# Nanobody changes against a STAS domain-containing protein

The target is a STAS domain-containing protein from Nonomuraea.

Target sequence: MLRVTVRRDRSAVVVALKGELDLHTQPLAEDAFAQVLTETAPHPSGVIADLSELTFCDSTGLSALISARHRLAADGRPLVLAGVHDRVTQVLSLTGLDRVFGCYATVAEAASALDQDG

Starting nanobody, numbered sequentially along the chain: QVQLAESGGGLVQPGGSLRLSCSASGGTFSLIAMGWYRQAPGKQRELVASILIFIGGLTNYADSVKGRFTISRDNVEKRVYLEMNNLKPEDTAVYYCNALDMSNTYWGQGTQVTVSS

Every structure and every change in binding described here is a computer prediction, not a laboratory measurement.

## The helices carrying the target's L94 and S59

Q: The binder's S50, in CDR2, rests against the target's T95 and hydrogen-bonds to its backbone, while S103, in CDR3, just grazes the target's R87. What does S50→T/S103→R do?

A: The pair is favored by the calculation and becomes the working design. T50 bonds to the backbone of the target's L94 instead, and R103 lies against its F56. The binder's I32 and L52 gain contacts, while its Y37 loses a hydrogen bond. Threonine's extra methyl and arginine's reach could each help, but this trial cannot separate them.

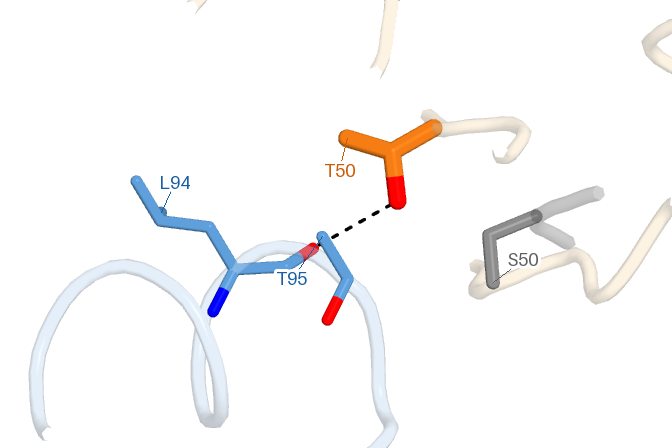
S50→T beside the target's L94 and T95, with the old side chain gray, the new one orange and target residues blue. The close-ups each come from a single predicted structure, whose polar contacts are dashed; a bond that most other predictions lack is treated as absent in the text.

Q: The binder's F54, in CDR2, covers the target's S59, L62 and S63. How does F54→Y compare?

A: It scores below the working design. The pose shifts, and Y54 holds no lasting contact with the target. The added hydroxyl probably finds no comfortable place where the plain ring sits.

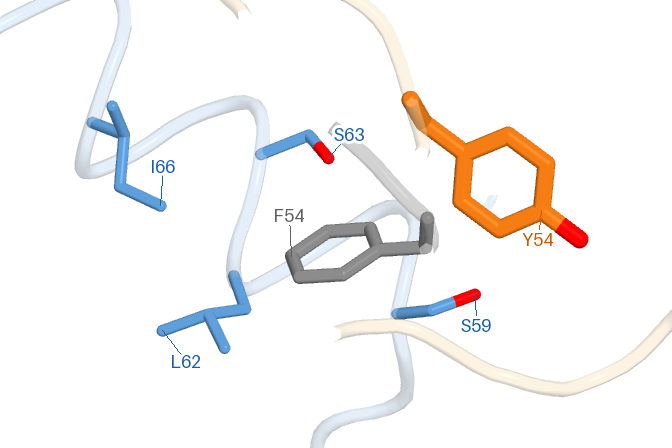
F54→Y with the target's S59, L62, S63 and I66.

Q: In CDR1, the binder's I32 leans on the target's S59 and L62. What follows from I32→L?

A: The change comes out behind in the prediction. L32 keeps S59 but loses L62, and the binder's T50 and L58 also give up contacts. The two side chains are isomers, so where they branch seems to matter.

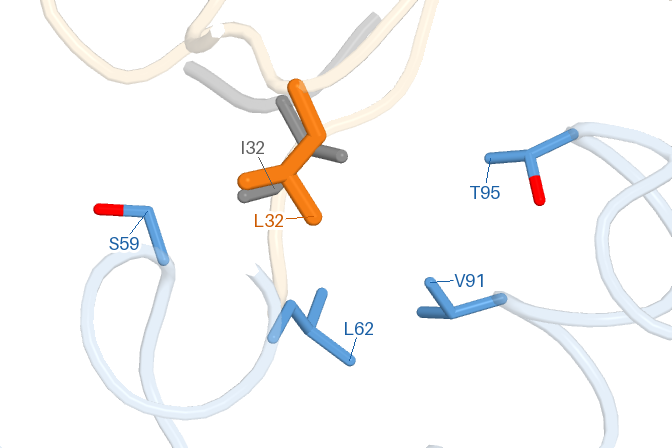
I32→L with the target's S59, L62, V91 and T95.

## CDR3 and CDR2, from the target's R87 to its L97

Q: The binder's T105, in CDR3, hydrogen-bonds to the target's R87. What happens with T105→D?

A: This scores above the working design and takes its place. D105 forms a salt bridge with R87, and the binder's L58 and N60 gain contacts, although the backbone of its M102 lets go of R87. Pairing the arginine with a negative charge is the likely benefit.

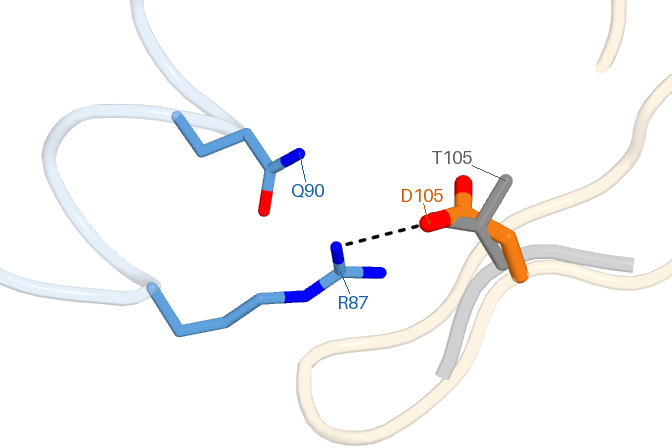
T105→D with the target's R87 and Q90.

Q: The binder's I55, in CDR2, brushes the target's S63 and I66, and its R103 lies against the target's F56. Where does I55→L/R103→W land?

A: It lands far behind in the prediction. L55 settles against I66 and W103 keeps F56, but the binder's I32, L58 and M102 each lose contact elsewhere. The new shapes may unsettle their neighbors, though neither change can be blamed alone.

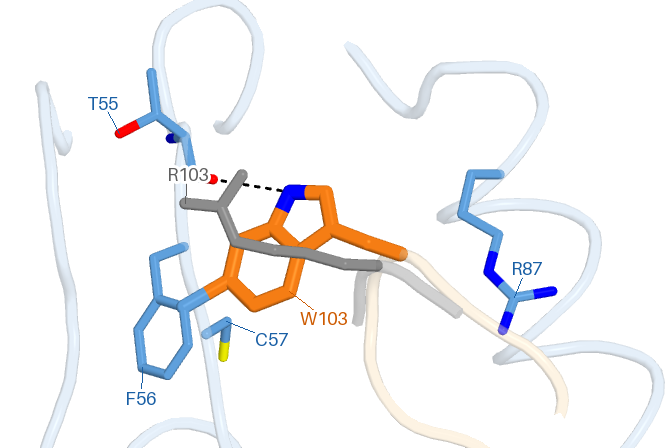
R103→W with the target's F56, C57 and R87, the old binder overlaid on the new pose.

Q: The binder's F54 covers the target's S59, L62 and S63, and its L58, also in CDR2, meets the target's G96, L97 and V100. What of F54→S/L58→G?

A: The calculation strongly disfavors it. S54 hydrogen-bonds to S63, while G58 makes no consistent contact. A new polar bond probably cannot repay the removal of so much nonpolar surface.

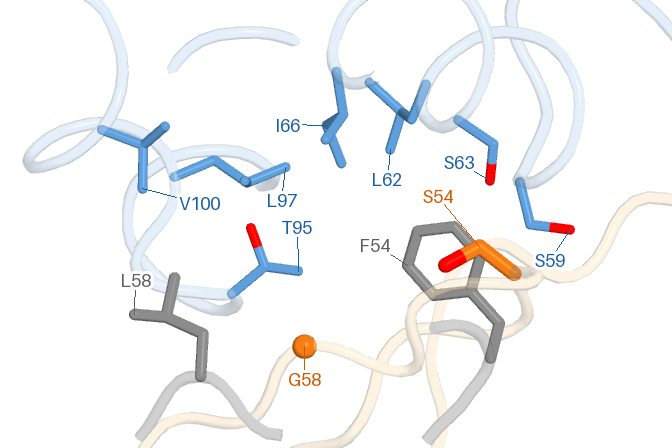
F54→S/L58→G with the target's S59, L62, S63, L97 and V100.

Q: The binder's D105 has a salt bridge to the target's R87. How does D105→Y fare?

A: It scores below the working design. Y105 hydrogen-bonds to R87 and lies against both it and the target's L94. Since aspartate beats both threonine and tyrosine, charge appears to count for more here than contact area.

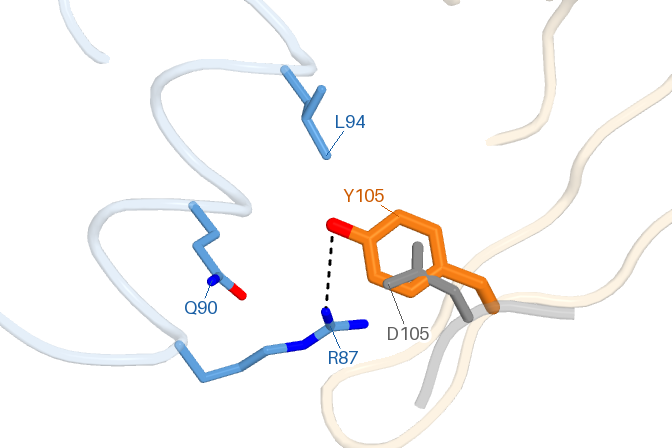
D105→Y with the target's R87, Q90 and L94.

## The loops facing the target's L97, S59 and F56

Q: In the binder's CDR2, L52 touches the target's T95 and L97, and L58 touches its G96, L97 and V100. What does L52→Y/L58→R bring?

A: The pair scores far below the working design, and the prediction cannot place the binder reliably. That leaves no contacts to interpret, but a bulky ring and a positive charge are plausibly poor partners for this largely nonpolar patch.

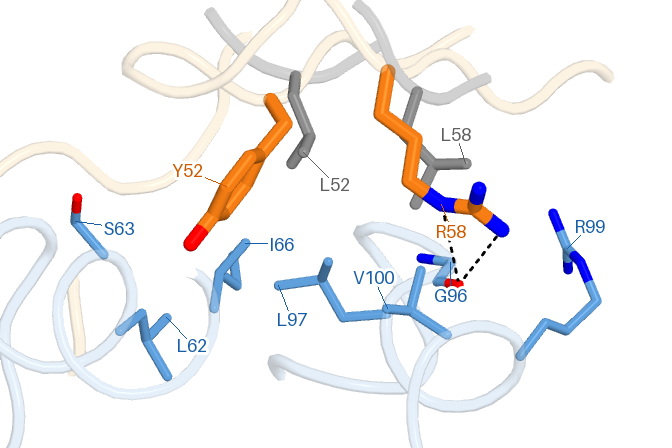
L52→Y/L58→R with the target's L62, G96, L97 and V100.

Q: With the binder's F54 lying across the target's S59, L62 and S63, what is the effect of F54→N?

A: It is disfavored by the calculation. N54 only skims S59, although the binder's I55 now reaches L62. A small amide seems unable to cover the helix as the ring does.

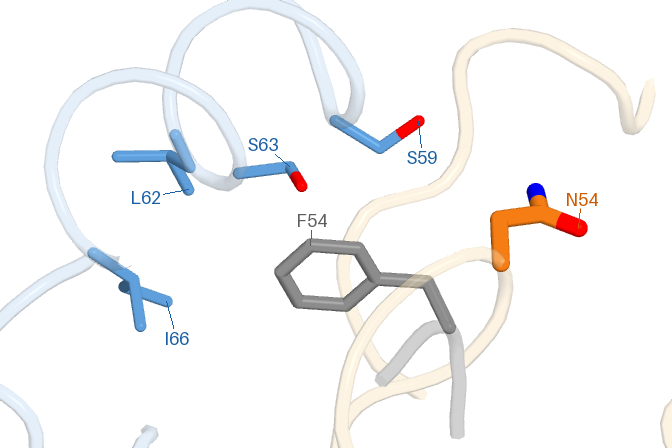
F54→N with the target's S59, L62, S63 and I66.

Q: The binder's R103 rests against the target's F56. How does R103→I turn out?

A: It comes out about level in the prediction, and the working design keeps R103. I103 touches F56 too, which suggests that this contact needs no positive charge.

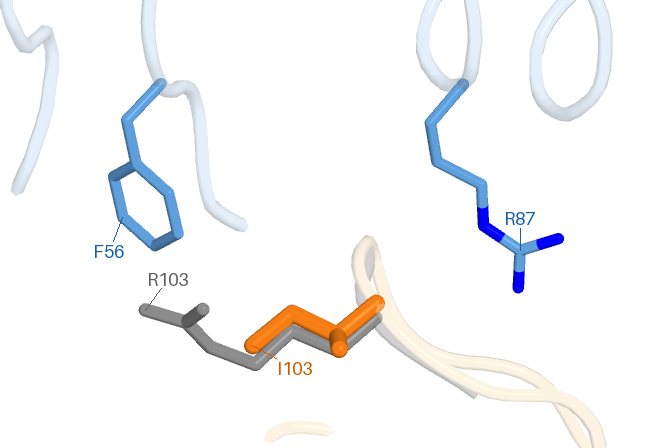
R103→I with the target's F56 and R87.

Q: The binder's A33, in CDR1, lightly touches the target's T95, and its R103 meets the target's F56. What comes of A33→V/R103→P?

A: The design falls far behind in the prediction, with no dependable binding arrangement. Valine may crowd a tight spot, or proline may bend CDR3, whose backbone bonds to the target's R87. The trial cannot tell these apart.

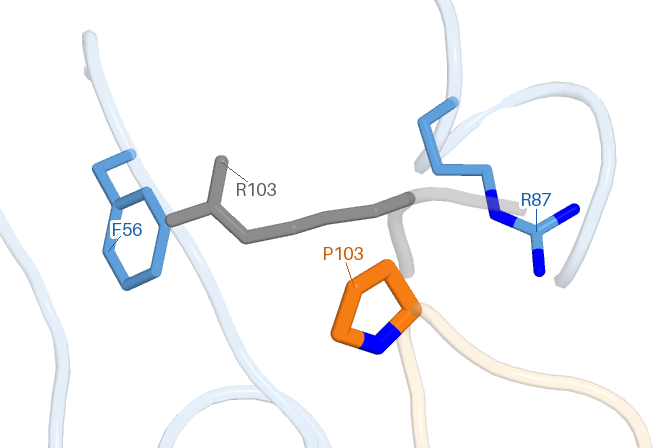
R103→P with the target's F56 and R87.

## CDR1 and CDR2 against the target's helices

Q: The binder's I32 contacts the target's S59 and L62, and its T50 bonds to the backbone of the target's L94. What about I32→V/T50→S?

A: Together they score below the working design. S50 keeps the hydrogen bond, but V32 no longer reaches L62. Each side chain is a carbon smaller, so looser packing is a reasonable guess.

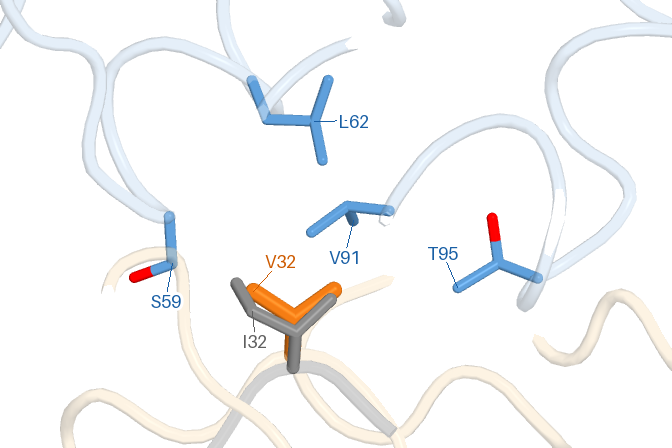
I32→V with the target's S59, L62, V91 and T95.

Q: The binder's T59, in CDR2, makes only glancing contact with the target's T95 and R99. What does T59→N do?

A: The calculation disfavors it. N59 has no regular partner on the target, and the binder's neighboring N60 loses its bond to the backbone of the target's S93. Threonine may help position that neighbor.

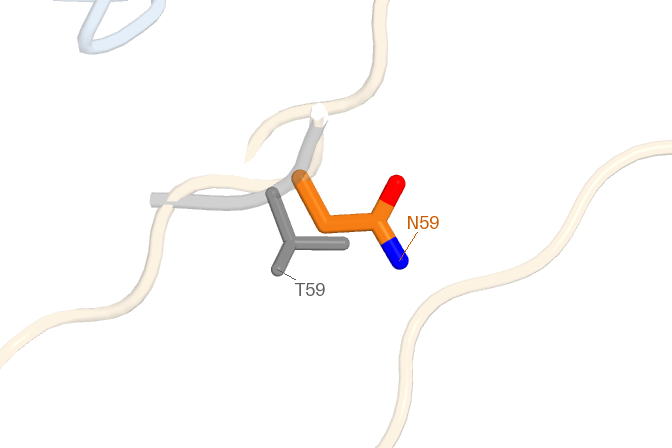
T59→N, with no target residue near enough to be drawn.

Q: The binder's F54 spans the target's S59, L62 and S63, while its T59 skims the target's T95 and R99. How does F54→R/T59→Y do?

A: It is heavily disfavored by the calculation. R54 touches and hydrogen-bonds to S59 but leaves L62 and S63, and Y59 finds no stable contact. The binder's L58 loses the target's G96 and L97, and its N60 loses the target's S93. Either change, or both, may disturb the seating of CDR2.

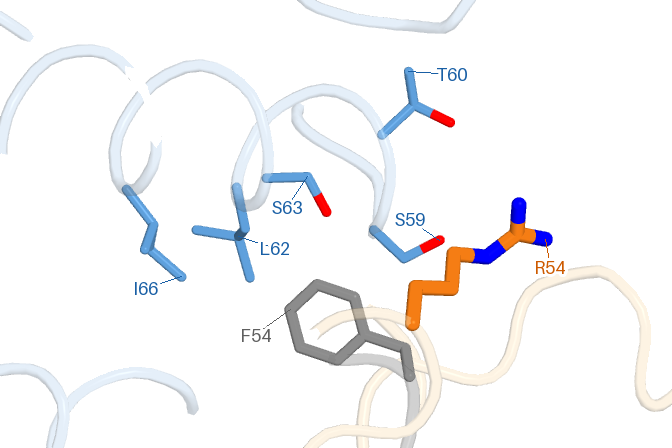
F54→R with the target's S59, L62, S63 and I66.

Q: The binder's L58 sits against the target's G96, L97 and V100, and its T59 grazes the target's T95 and R99. What results from L58→V/T59→F?

A: This pair comes out behind in the prediction. V58 retains only L97, and F59 touches the target as lightly as threonine does. Valine may be too short for the patch, although the ring could share the blame.

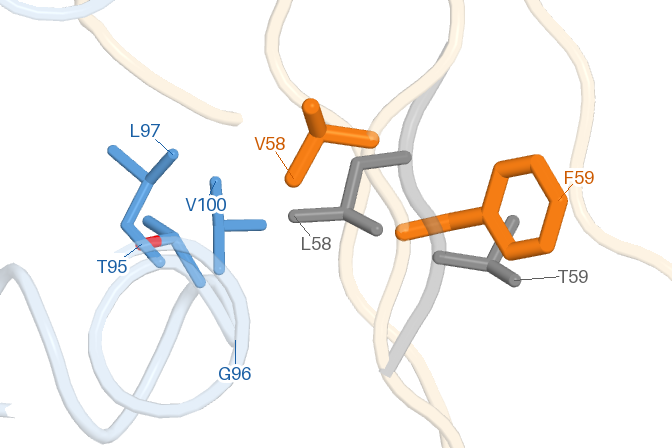
L58→V/T59→F with the target's T95, G96, L97 and V100.

Q: The ring of the binder's F54 meets the target's S59, L62 and S63. Where does F54→V stand?

A: It scores below the working design. V54 reaches only S59, and the binder's N60 loses its bond to the target's S93. Taken with the other variants here, this suggests the site wants a side chain that is both broad and nonpolar.

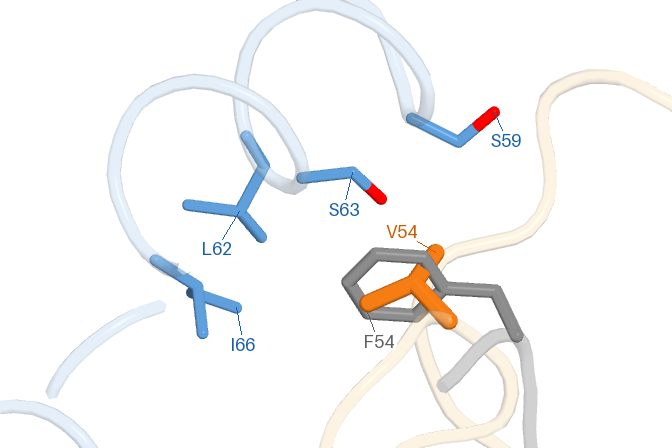
F54→V with the target's S59, L62, S63 and I66.

## Around the target's L94 and V91

Q: The binder's T50 hydrogen-bonds to the backbone of the target's L94. What does T50→S do alone?

A: It scores far below the working design. S50 keeps the same bond, so the contacts explain neither the drop nor why it is milder alongside I32→V. Threonine's methyl may steady the side chain or fill a small gap.

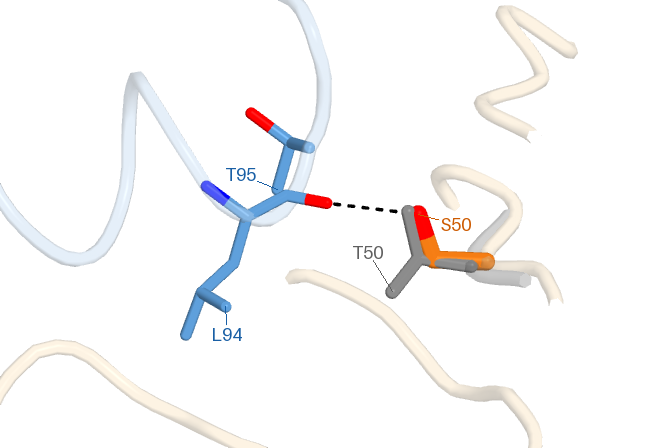
T50→S with the target's L94 and T95.

Q: The binder's T50 bonds to the target's L94 backbone, and its M102, in CDR3, nestles among the target's C57, D58, V88 and V91. What happens with T50→L/M102→L?

A: The pair is disfavored by the calculation. L102 keeps methionine's partners, while L50 touches L94 without a hydrogen bond, and the binder's L58 and N60 lose some packing. The missing hydroxyl is a plausible cause, but the changes are not separated.

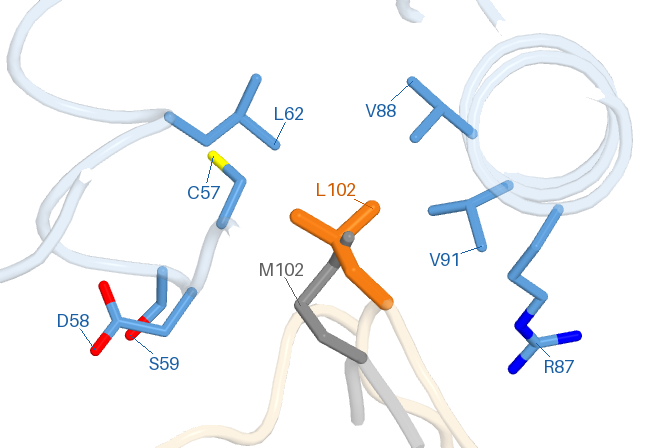
M102→L with the target's C57, D58, V88 and V91.

## The interface as a whole

The best design overall carries S50→T/S103→R/T105→D. It comes out far ahead of the start in the prediction, and its modelled interface is moderately confident.

Its sequence: QVQLAESGGGLVQPGGSLRLSCSASGGTFSLIAMGWYRQAPGKQRELVATILIFIGGLTNYADSVKGRFTISRDNVEKRVYLEMNNLKPEDTAVYYCNALDMRNDYWGQGTQVTVSS

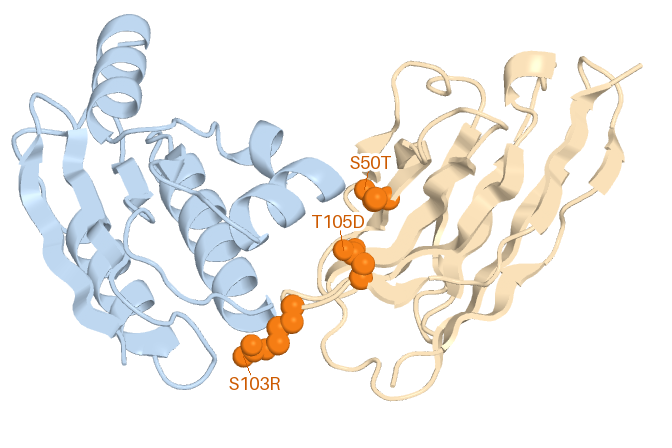
The whole final complex, with the target pale blue, the binder pale orange and the side chains that differ from the start as orange spheres.

Against the target's S59, L62 and S63, the predictions favor nonpolar side chains of particular shapes: phenylalanine at binder position 54 and isoleucine at 32. Around the target's L97, they favor keeping the binder's L52 and L58, although these are only ever changed in pairs of substitutions. Position 50 does best with threonine, which offers both a methyl and a hydroxyl for the target's L94 backbone. The binder's T59 is best kept too, perhaps to support N60, which bonds to the target's S93, L94 and R99.

In CDR3, the predictions favor a negative charge at 105 for the target's R87, alongside backbone bonds from the binder's D101 and N104. The binder's M102 supplies nonpolar contact near the target's V88 and V91, and position 103 accepts arginine or isoleucine against the target's F56.

The calculation argues against shrinking the nonpolar side chains, making position 54 polar, and giving up either the threonine at 50 or the charge at 105.